An arginine on a loop of the ribonuclease VapC reaches into a cluster of polar and acidic side chains on the starting binder, a 114-residue nanobody. Every structure and every change in binding described here is computed from a model of the interface, not measured.

Target, VapC: MPADHERGLLDTNVLILRSRIEPAQLPREMAICAITLAELSAGVHLVSGDDADARSERARRLTVLQQVEHEFDSLPFDDAAARAFGRISAAVLDAGRTPRRRVAHLMIAAVAATHRLPLFTTNPDDFTGLAGIVDVVAIDHP

Starting nanobody: QVQLVESGGGLVQAGGSLRLSCAASGSTSSILEWGWYRQAPGKQRELVAAIDTGGDIDYADSVKGRFTLSRDNAKNTVYLQMNSLKPEDTAVYYCNVEDYLDYWGQGTQVTVSS

Backbone model:
Amino acid sequence: MPADHERGLLDTNVLILRSRIEPAQLPREMAICAITLAELSAGVHLVSGDDADARSERARRLTVLQQVEHEFDSLPFDDAAARAFGRISAAVLDAGRTPRRRVAHLMIAAVAATHRLPLFTTNPDDFTGLAGIVDVVAIDHP
Amino acid sequence: QVQLVESGGGLVQAGGSLRLSCAASGSTSSILEWGWYRQAPGKQRELVAAIDTGGDIDYADSVKGRFTLSRDNAKNTVYLQMNSLKPEDTAVYYCNVEDYLDYWGQGTQVTVSS
């Protein structure tokens, strides 16, 4: 495992906001996983309507997805991550929370746990109770 | 591309009520969830209440039965009705919306005096 945040897995928010985040808060090497690509891809389709604003926003989101796909080789959500997700879900329940809320964030955490990468997030509250499973690094929302 | 404006905070005596509002503007057609979070001095920010597009509401155990979250889709606004307020409810309350990104408001202070 990295001793000094040489490498870290970003949640989707941190990835998108990274140019506005102080570099000292970020790992030297930034990684993402396939769940982030899934969120970005789904995000294109969340924009409703066919007016000029909707078309412009969908185009903007598609551009972001394409840039991220060009820049990163994403880590897969594989069988090991699926097993880690089960343990993470149990820990969330033990902390008095429901794992079904913000499921994508917990799946990202599962990939981070599998690769023993710190998880960089603007939403550390989503990961309460995961000490010992994943190292969560809180980023101040810019 | 969402801007959030909270209002309705203030100073209130224990047992009193406040109603917080959060109005969203900008690209609001893709919002999946609205939430209220709070942060007391020296504590982590915690979820208070959240409502998804299907109308399912999730409350923190500490506020169940005292706080009610509601949404006015026509005004792109959510409300948090806070009744039977206690000194431990003192915190900055933040509005959050999620589409594929998280957007946060500036926060509104709620102070409950004993």

Numbering is sequential along each chain, with no antibody scheme. The arginine is target R102, met by binder Y37, N96, E98 and D102. Elsewhere, CDR1 lies beside target L46, and CDR3 rests against the helices bearing target I16, L40 and R61. Each candidate is made from and compared with the template, meaning the best design up to that point.

## Candidate 1: S29H

Binder S29, in CDR1, only grazes target L46, V47 and S48. With S29H included, the binder is predicted to track the template closely. The histidine hydrogen-bonds with target S48, including backbone to backbone, and rests on target A54, while binder Y100 picks up target E39. These additions may only repay the cost of shedding water from polar groups. The template keeps S29.

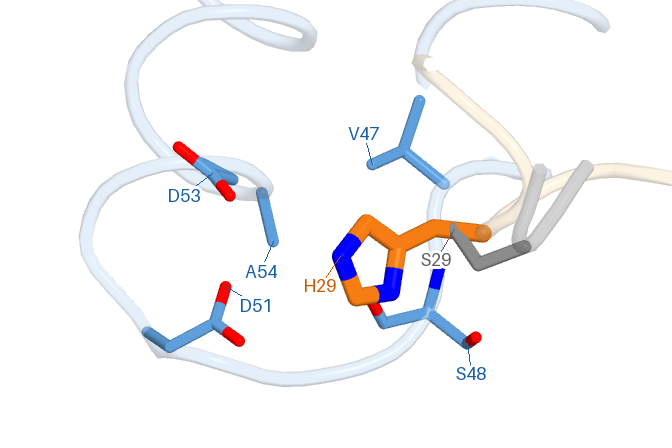
S29H, with the old side chain gray, the new one orange, and target V47, S48, D53 and A54 blue. Here and below, any dashes link polar atoms that lie close in one sampled model; the text counts only contacts that most of the models share.

## Candidate 2: D102E

Binder D102, in CDR3, forms a salt bridge with target R102 and hydrogen bonds with target N13 and N123. The binder with D102E is modelled as a hit comparable to the template. Glutamate preserves those bonds, though its charge sits near acidic target D126. The site seems to accept a carboxylate at either length, and D102 stays.

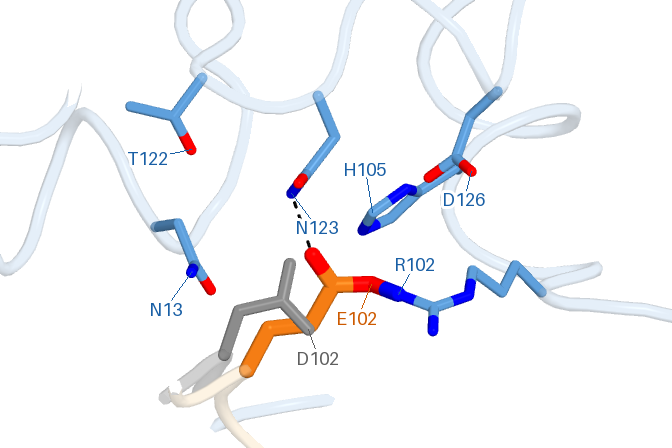
D102E among target N13, R102, H105, N123 and D126.

## Candidate 3: D99T

Binder D99, also in CDR3, pairs its charge with target R61. The prediction for D99T is a worse binder. The threonine cannot be placed with confidence, so its contacts are uncertain, but a neutral side chain cannot supply the salt bridge, which is the likely cost. The substitution is dropped.

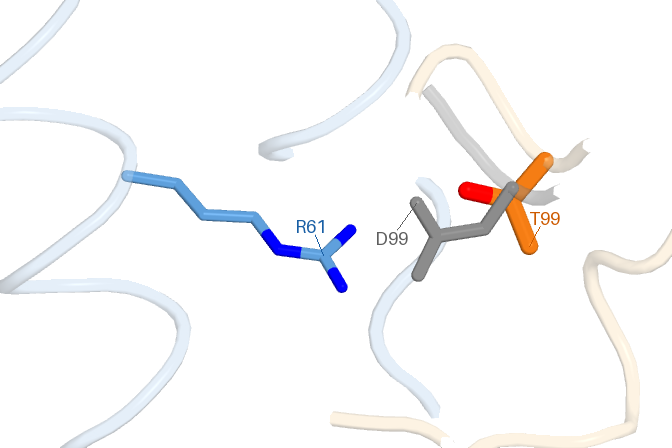
D99T beside target R61.

## Candidate 4: S30V

Consider S30V, in CDR1, where the serine touches target L46 and hydrogen-bonds to target R61. Relative to the template, predicted affinity is raised. Valine stays against target L46 and adds a backbone-to-backbone hydrogen bond with it. Binder S29 takes over the bond to target R61, binder T28 pairs with the backbone of target S48, and binder A50 meets target R101. The branched side chain may favor a loop shape that lines the backbones up. S30V joins the template.

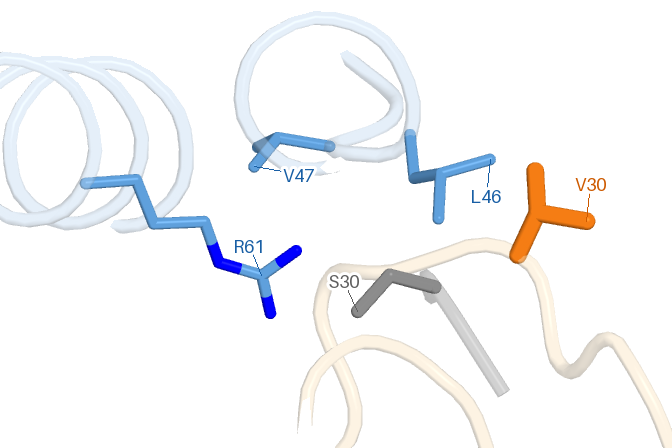
S30V with target L46, V47 and R61.

## Candidate 5: Y100W

Binder Y100, in CDR3, sits in a pocket lined by target I16, L40, G43 and R61. Upon Y100W, the complex is expected to form more readily. Tryptophan keeps those neighbors and also reaches target V64, so its larger ring probably fills this mostly nonpolar hollow more completely. In CDR1, T28 gains contact with target D53, and S29 trades its bond to target R61 for contact with target L46. Y100W is carried forward.

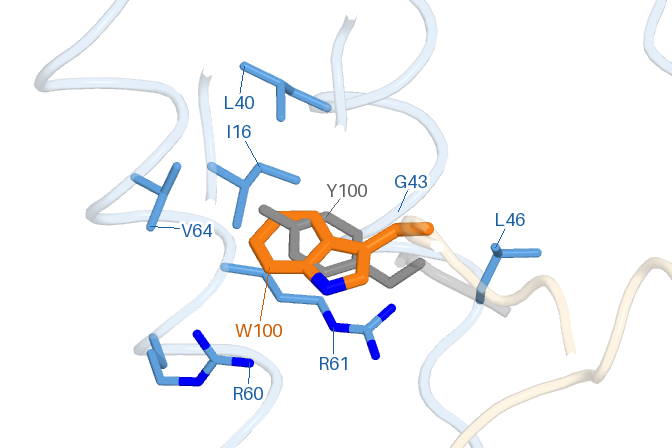
Y100W among target I16, L40, G43, R61 and V64.

## Candidate 6: D99E

D99E lengthens the CDR3 acid that pairs with target R61. This variant is predicted to leave the binder just as able to bind the target. Glutamate makes the same salt bridge, although binder T28 and S29 lose touch with target D53 and L46, respectively. Charge appears to matter more here than exact reach. The template retains D99.

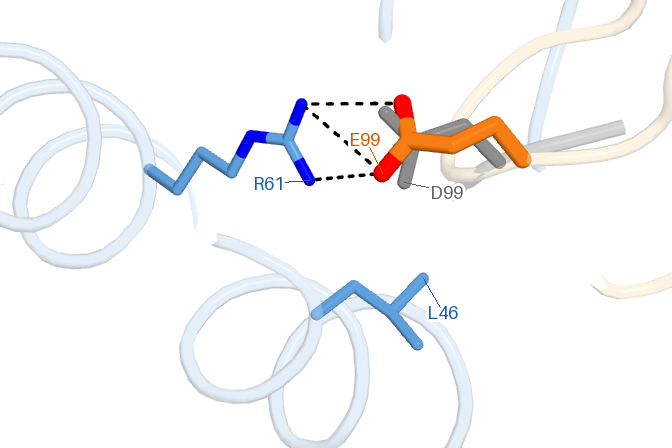
D99E near target L46 and R61.

## Candidate 7: W100N

Binder W100 lies against target I16, L40, G43, R61 and V64. As long as W100N is included, the binder is expected to underperform the template by a wide margin. Asparagine touches only target G43 and R61, and binder T28 parts from target D53. A small polar side chain presumably leaves the hydrophobic walls of the pocket uncovered. W100 stays.

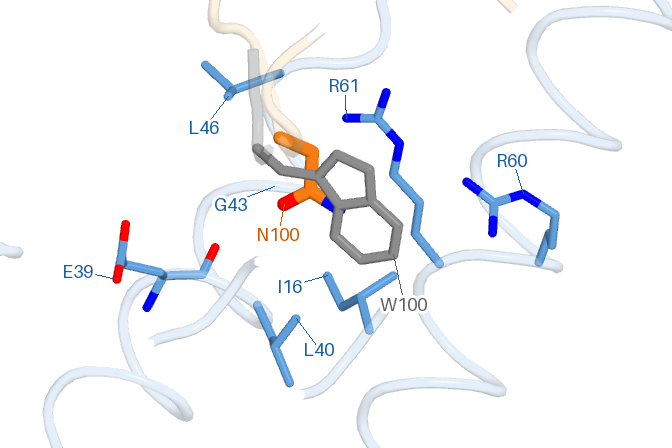
W100N with target I16, E39, L40, G43 and R61.

## Candidate 8: D56Y

Binder D56, in CDR2, makes only glancing contact with target R100. The binder with D56Y is a stronger predicted hit than the template. The tyrosine has no consistent partner on the target, so its own contacts do not explain the gain. The effect may be indirect: binder S29 regains its hydrogen bond to target R61, and binder D102 settles against target N123, though also near the like charge of target D126. D56Y enters the template alongside S30V+Y100W.

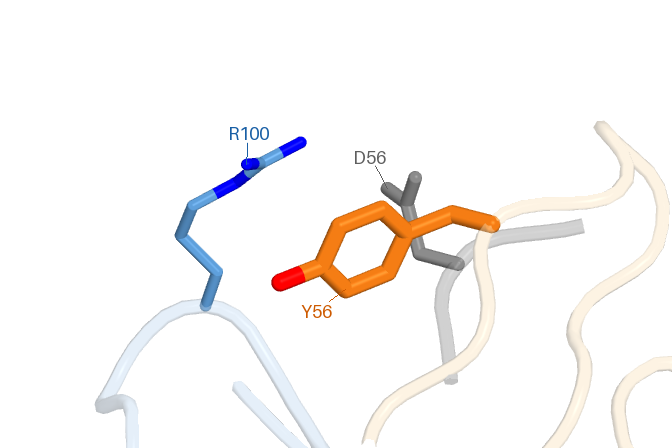
D56Y beside target R100.

## Candidate 9: L32I

Binder L32, in CDR1, leans on target L46. L32I gives a worse binder in the computed comparison. Isoleucine still touches target L46, but neighboring binder E33 no longer lies snugly against target R101. Branching closer to the backbone may disturb the local fit even though the side chain stays just as large. The template keeps L32.

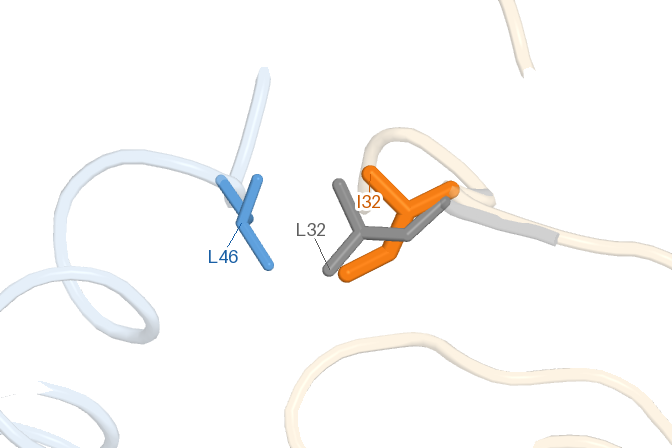
L32I next to target L46.

## Candidate 10: W100Y

Consider W100Y, which puts the starting tyrosine back where tryptophan contacts target I16, L40, G43, R61 and V64. Modelled affinity is sharply lowered relative to the template. Tyrosine holds the rest of the pocket but falls short of target V64. Binder T28 also loses a hydrogen bond to target S48, and binder Y37 leaves target D125. New contacts from binder V30 and Y56, to target L46 and R100, do not compensate. The pocket again appears to suit the larger ring, and W100 remains.

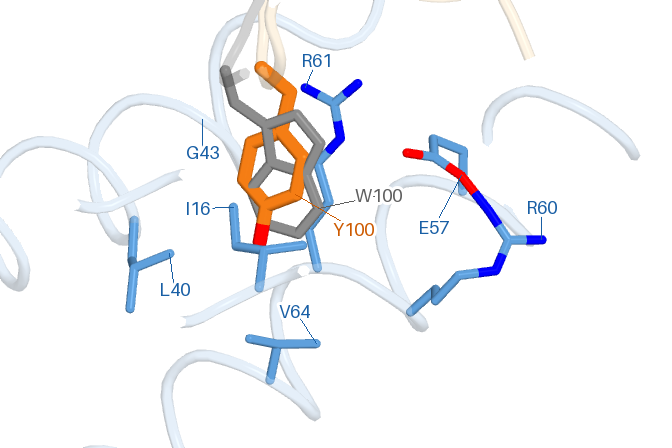
W100Y among target I16, L40, G43, R61 and V64.

## Candidate 11: D99S

D99S places a small hydroxyl side chain where the binder's aspartate bridges to target R61. Upon this substitution, the complex is predicted to form far less readily. Serine finds no lasting contact, binder W100 slips off target L40, and CDR1 contacts are reshuffled. Polarity alone seems unable to replace the charge, which may also help seat the adjacent tryptophan. The template is unchanged.

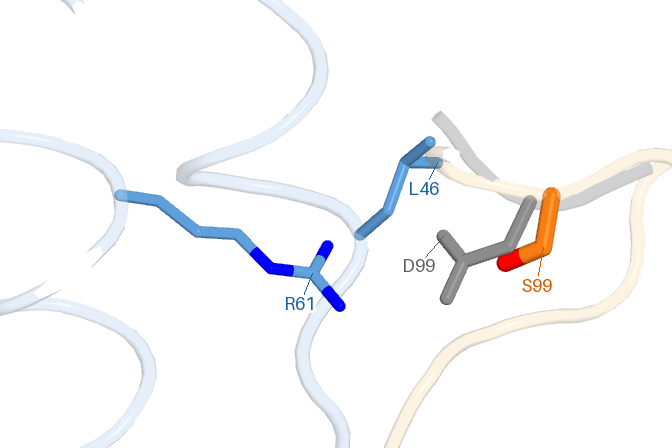
D99S near target L46 and R61.

## Candidate 12: T28V

Binder T28, in CDR1, bonds to target S48 through its backbone and touches target D53. The T28V variant is expected to leave the binder much less able to bind. Valine keeps those interactions and adds target E57, so the local contacts do not readily explain the drop. One possibility is that a methyl group suits these acidic neighbors less well than a hydroxyl does. Farther off, binder A50 and D102 lose close contact with target R101 and N123. T28 is retained.

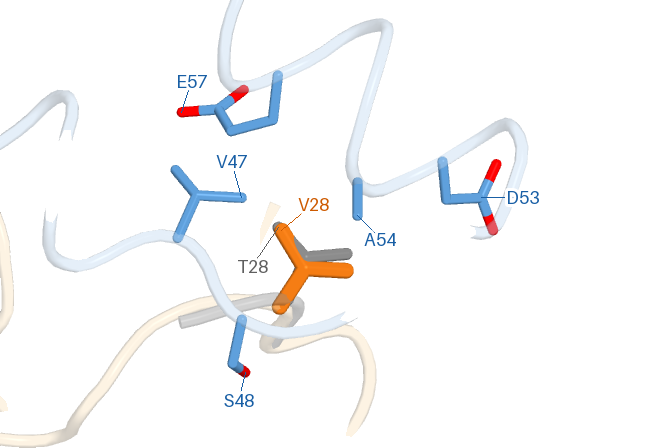
T28V with target S48, D53, A54 and E57.

## Candidate 13: D99L

D99L exchanges the acidic partner of target R61 for a hydrophobic side chain of similar shape. With D99L included, the binder is predicted to fall far below the template. Leucine makes no stable contact, even with target L46 nearby, and binder T28 and S29 draw away from target D53 and L46. As with threonine and serine, the missing negative charge is the likeliest cause. D99 stays.

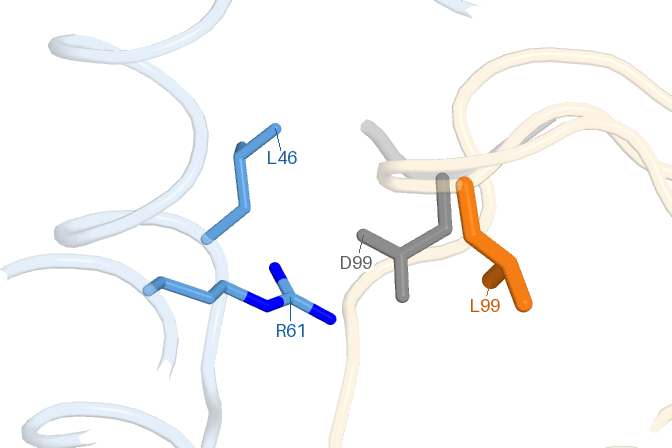
D99L beside target L46 and R61.

## Candidate 14: V30S

In the template, binder V30 shares a backbone hydrogen bond with target L46. The binder with V30S, a return to the starting residue, is modelled as a much weaker hit. Serine touches target L46 and V47 and bonds to target R61, but the backbone pairing with L46 disappears, as do the links from binder T28 to target S48 and D53. Gains elsewhere, including a salt bridge from binder D58 to target R101, do not make up for this. Valine probably acts through the shape of CDR1, and it is kept.

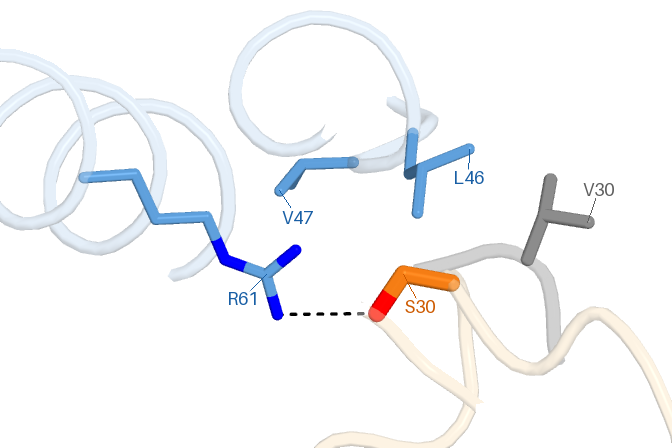
V30S with target L46, V47 and R61.

## Candidate 15: S29Y

Binder S29 now sits against target L46 and V47 and hydrogen-bonds to target R61. For S29Y, the prediction is a worse binder. The ring lies along target V47, A54 and E57, giving up the bond to R61, while binder T28 loses its hold on target S48 and D53. Histidine, tolerated on an earlier template, paired with target S48, so the cost may come from losing that attachment more than from bulk itself. S29 remains.

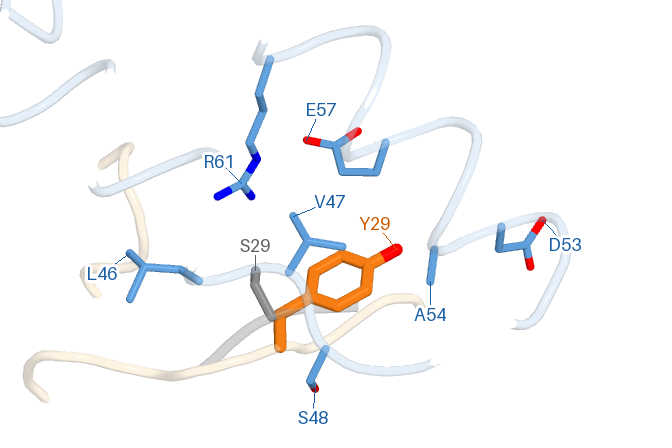
S29Y among target V47, S48, A54, E57 and R61.

## Candidate 16: D102H

Consider D102H, at the CDR3 aspartate that bridges to target R102 and hydrogen-bonds with target N13 and N123, close to target D126. Computed affinity is greatly lowered against the template. Histidine hydrogen-bonds to target R102 and touches target H105 and N123, but the salt bridge and the bonds to N13 and N123 are gone. Since glutamate was tolerated, the carboxylate seems worth more than any relief from repulsion by D126. The substitution is not kept.

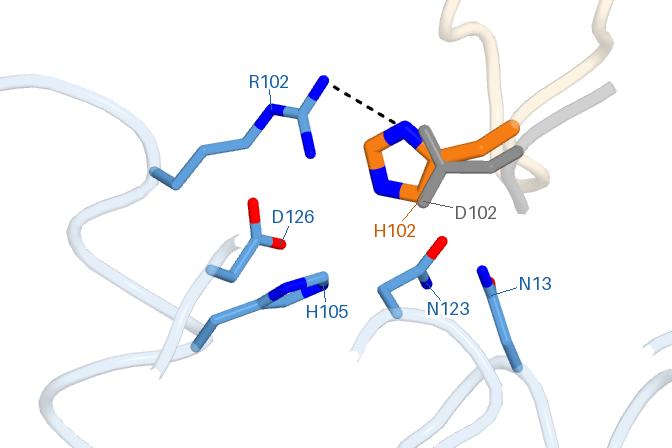
D102H with target N13, R102, H105, N123 and D126.

## Candidate 17: E33L

Binder E33, in CDR1, lies along target R101 and forms salt bridges with target R101 and R102. Upon E33L, the complex is expected to form much less readily. Leucine touches both arginines but cannot balance their charge, which probably accounts for the loss. Binder D58 picks up a salt bridge to target R101 without rescuing the design, and binder D102 loses its backbone bond to target N13. The template keeps E33.

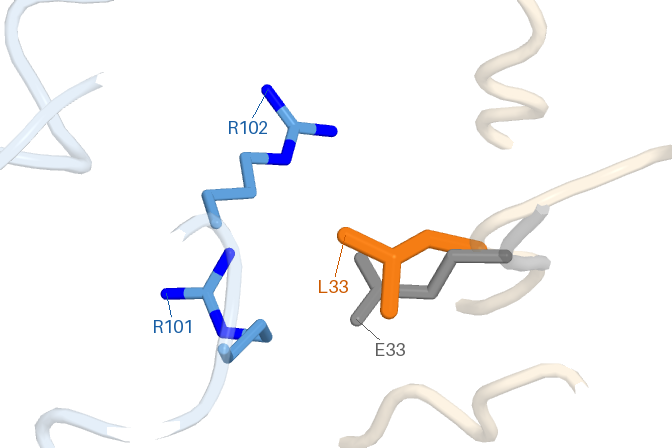
E33L beside target R101 and R102.

## The resulting design

The best design overall is candidate 8, carrying S30V+D56Y+Y100W. It is predicted to bind far better than the starting nanobody, with moderate confidence in the modelled interface.

Final sequence: QVQLVESGGGLVQAGGSLRLSCAASGSTSVILEWGWYRQAPGKQRELVAAIDTGGYIDYADSVKGRFTLSRDNAKNTVYLQMNSLKPEDTAVYYCNVEDWLDYWGQGTQVTVSS

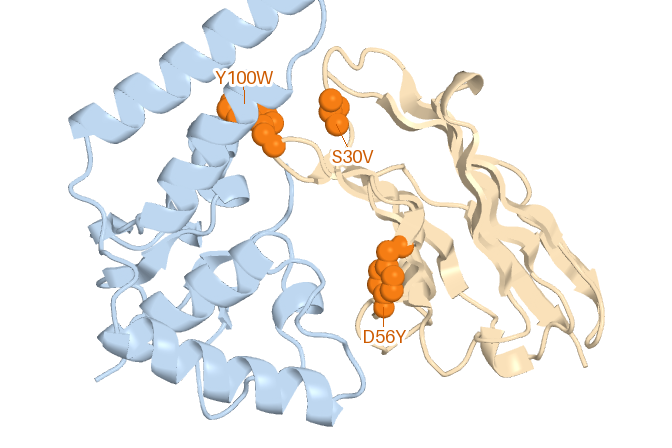
The whole final complex, with VapC pale blue, the nanobody pale orange, and the side chains from S30V+D56Y+Y100W as orange spheres.

## What VapC wants from a binder

The predictions favor a large aromatic side chain in the helical pocket, supported by acids facing the target's arginines. At binder position 100, tryptophan spans target I16, L40, G43, R61 and V64 and does better than tyrosine or asparagine. Negative charge is favored at binder 99 for target R61, at binder 102 for target R102, and at binder 33 for target R101 and R102. Either aspartate or glutamate serves at 99 and 102.

In CDR1, the predictions favor a backbone paired with target L46 and S48, as seen with binder T28, S29 and V30, along with leucine at binder 32. Tyrosine is preferred to aspartate at binder 56, for reasons the contacts leave unclear.

The changes to avoid are neutralizing the acids at binder 33, 99 or 102, shrinking binder W100, and loosening CDR1 with tyrosine at 29 or serine at 30. Even the size-preserving T28V and L32I lower predicted binding, and added contacts are a poor guide to improvement when they displace one of these salt bridges or backbone pairings.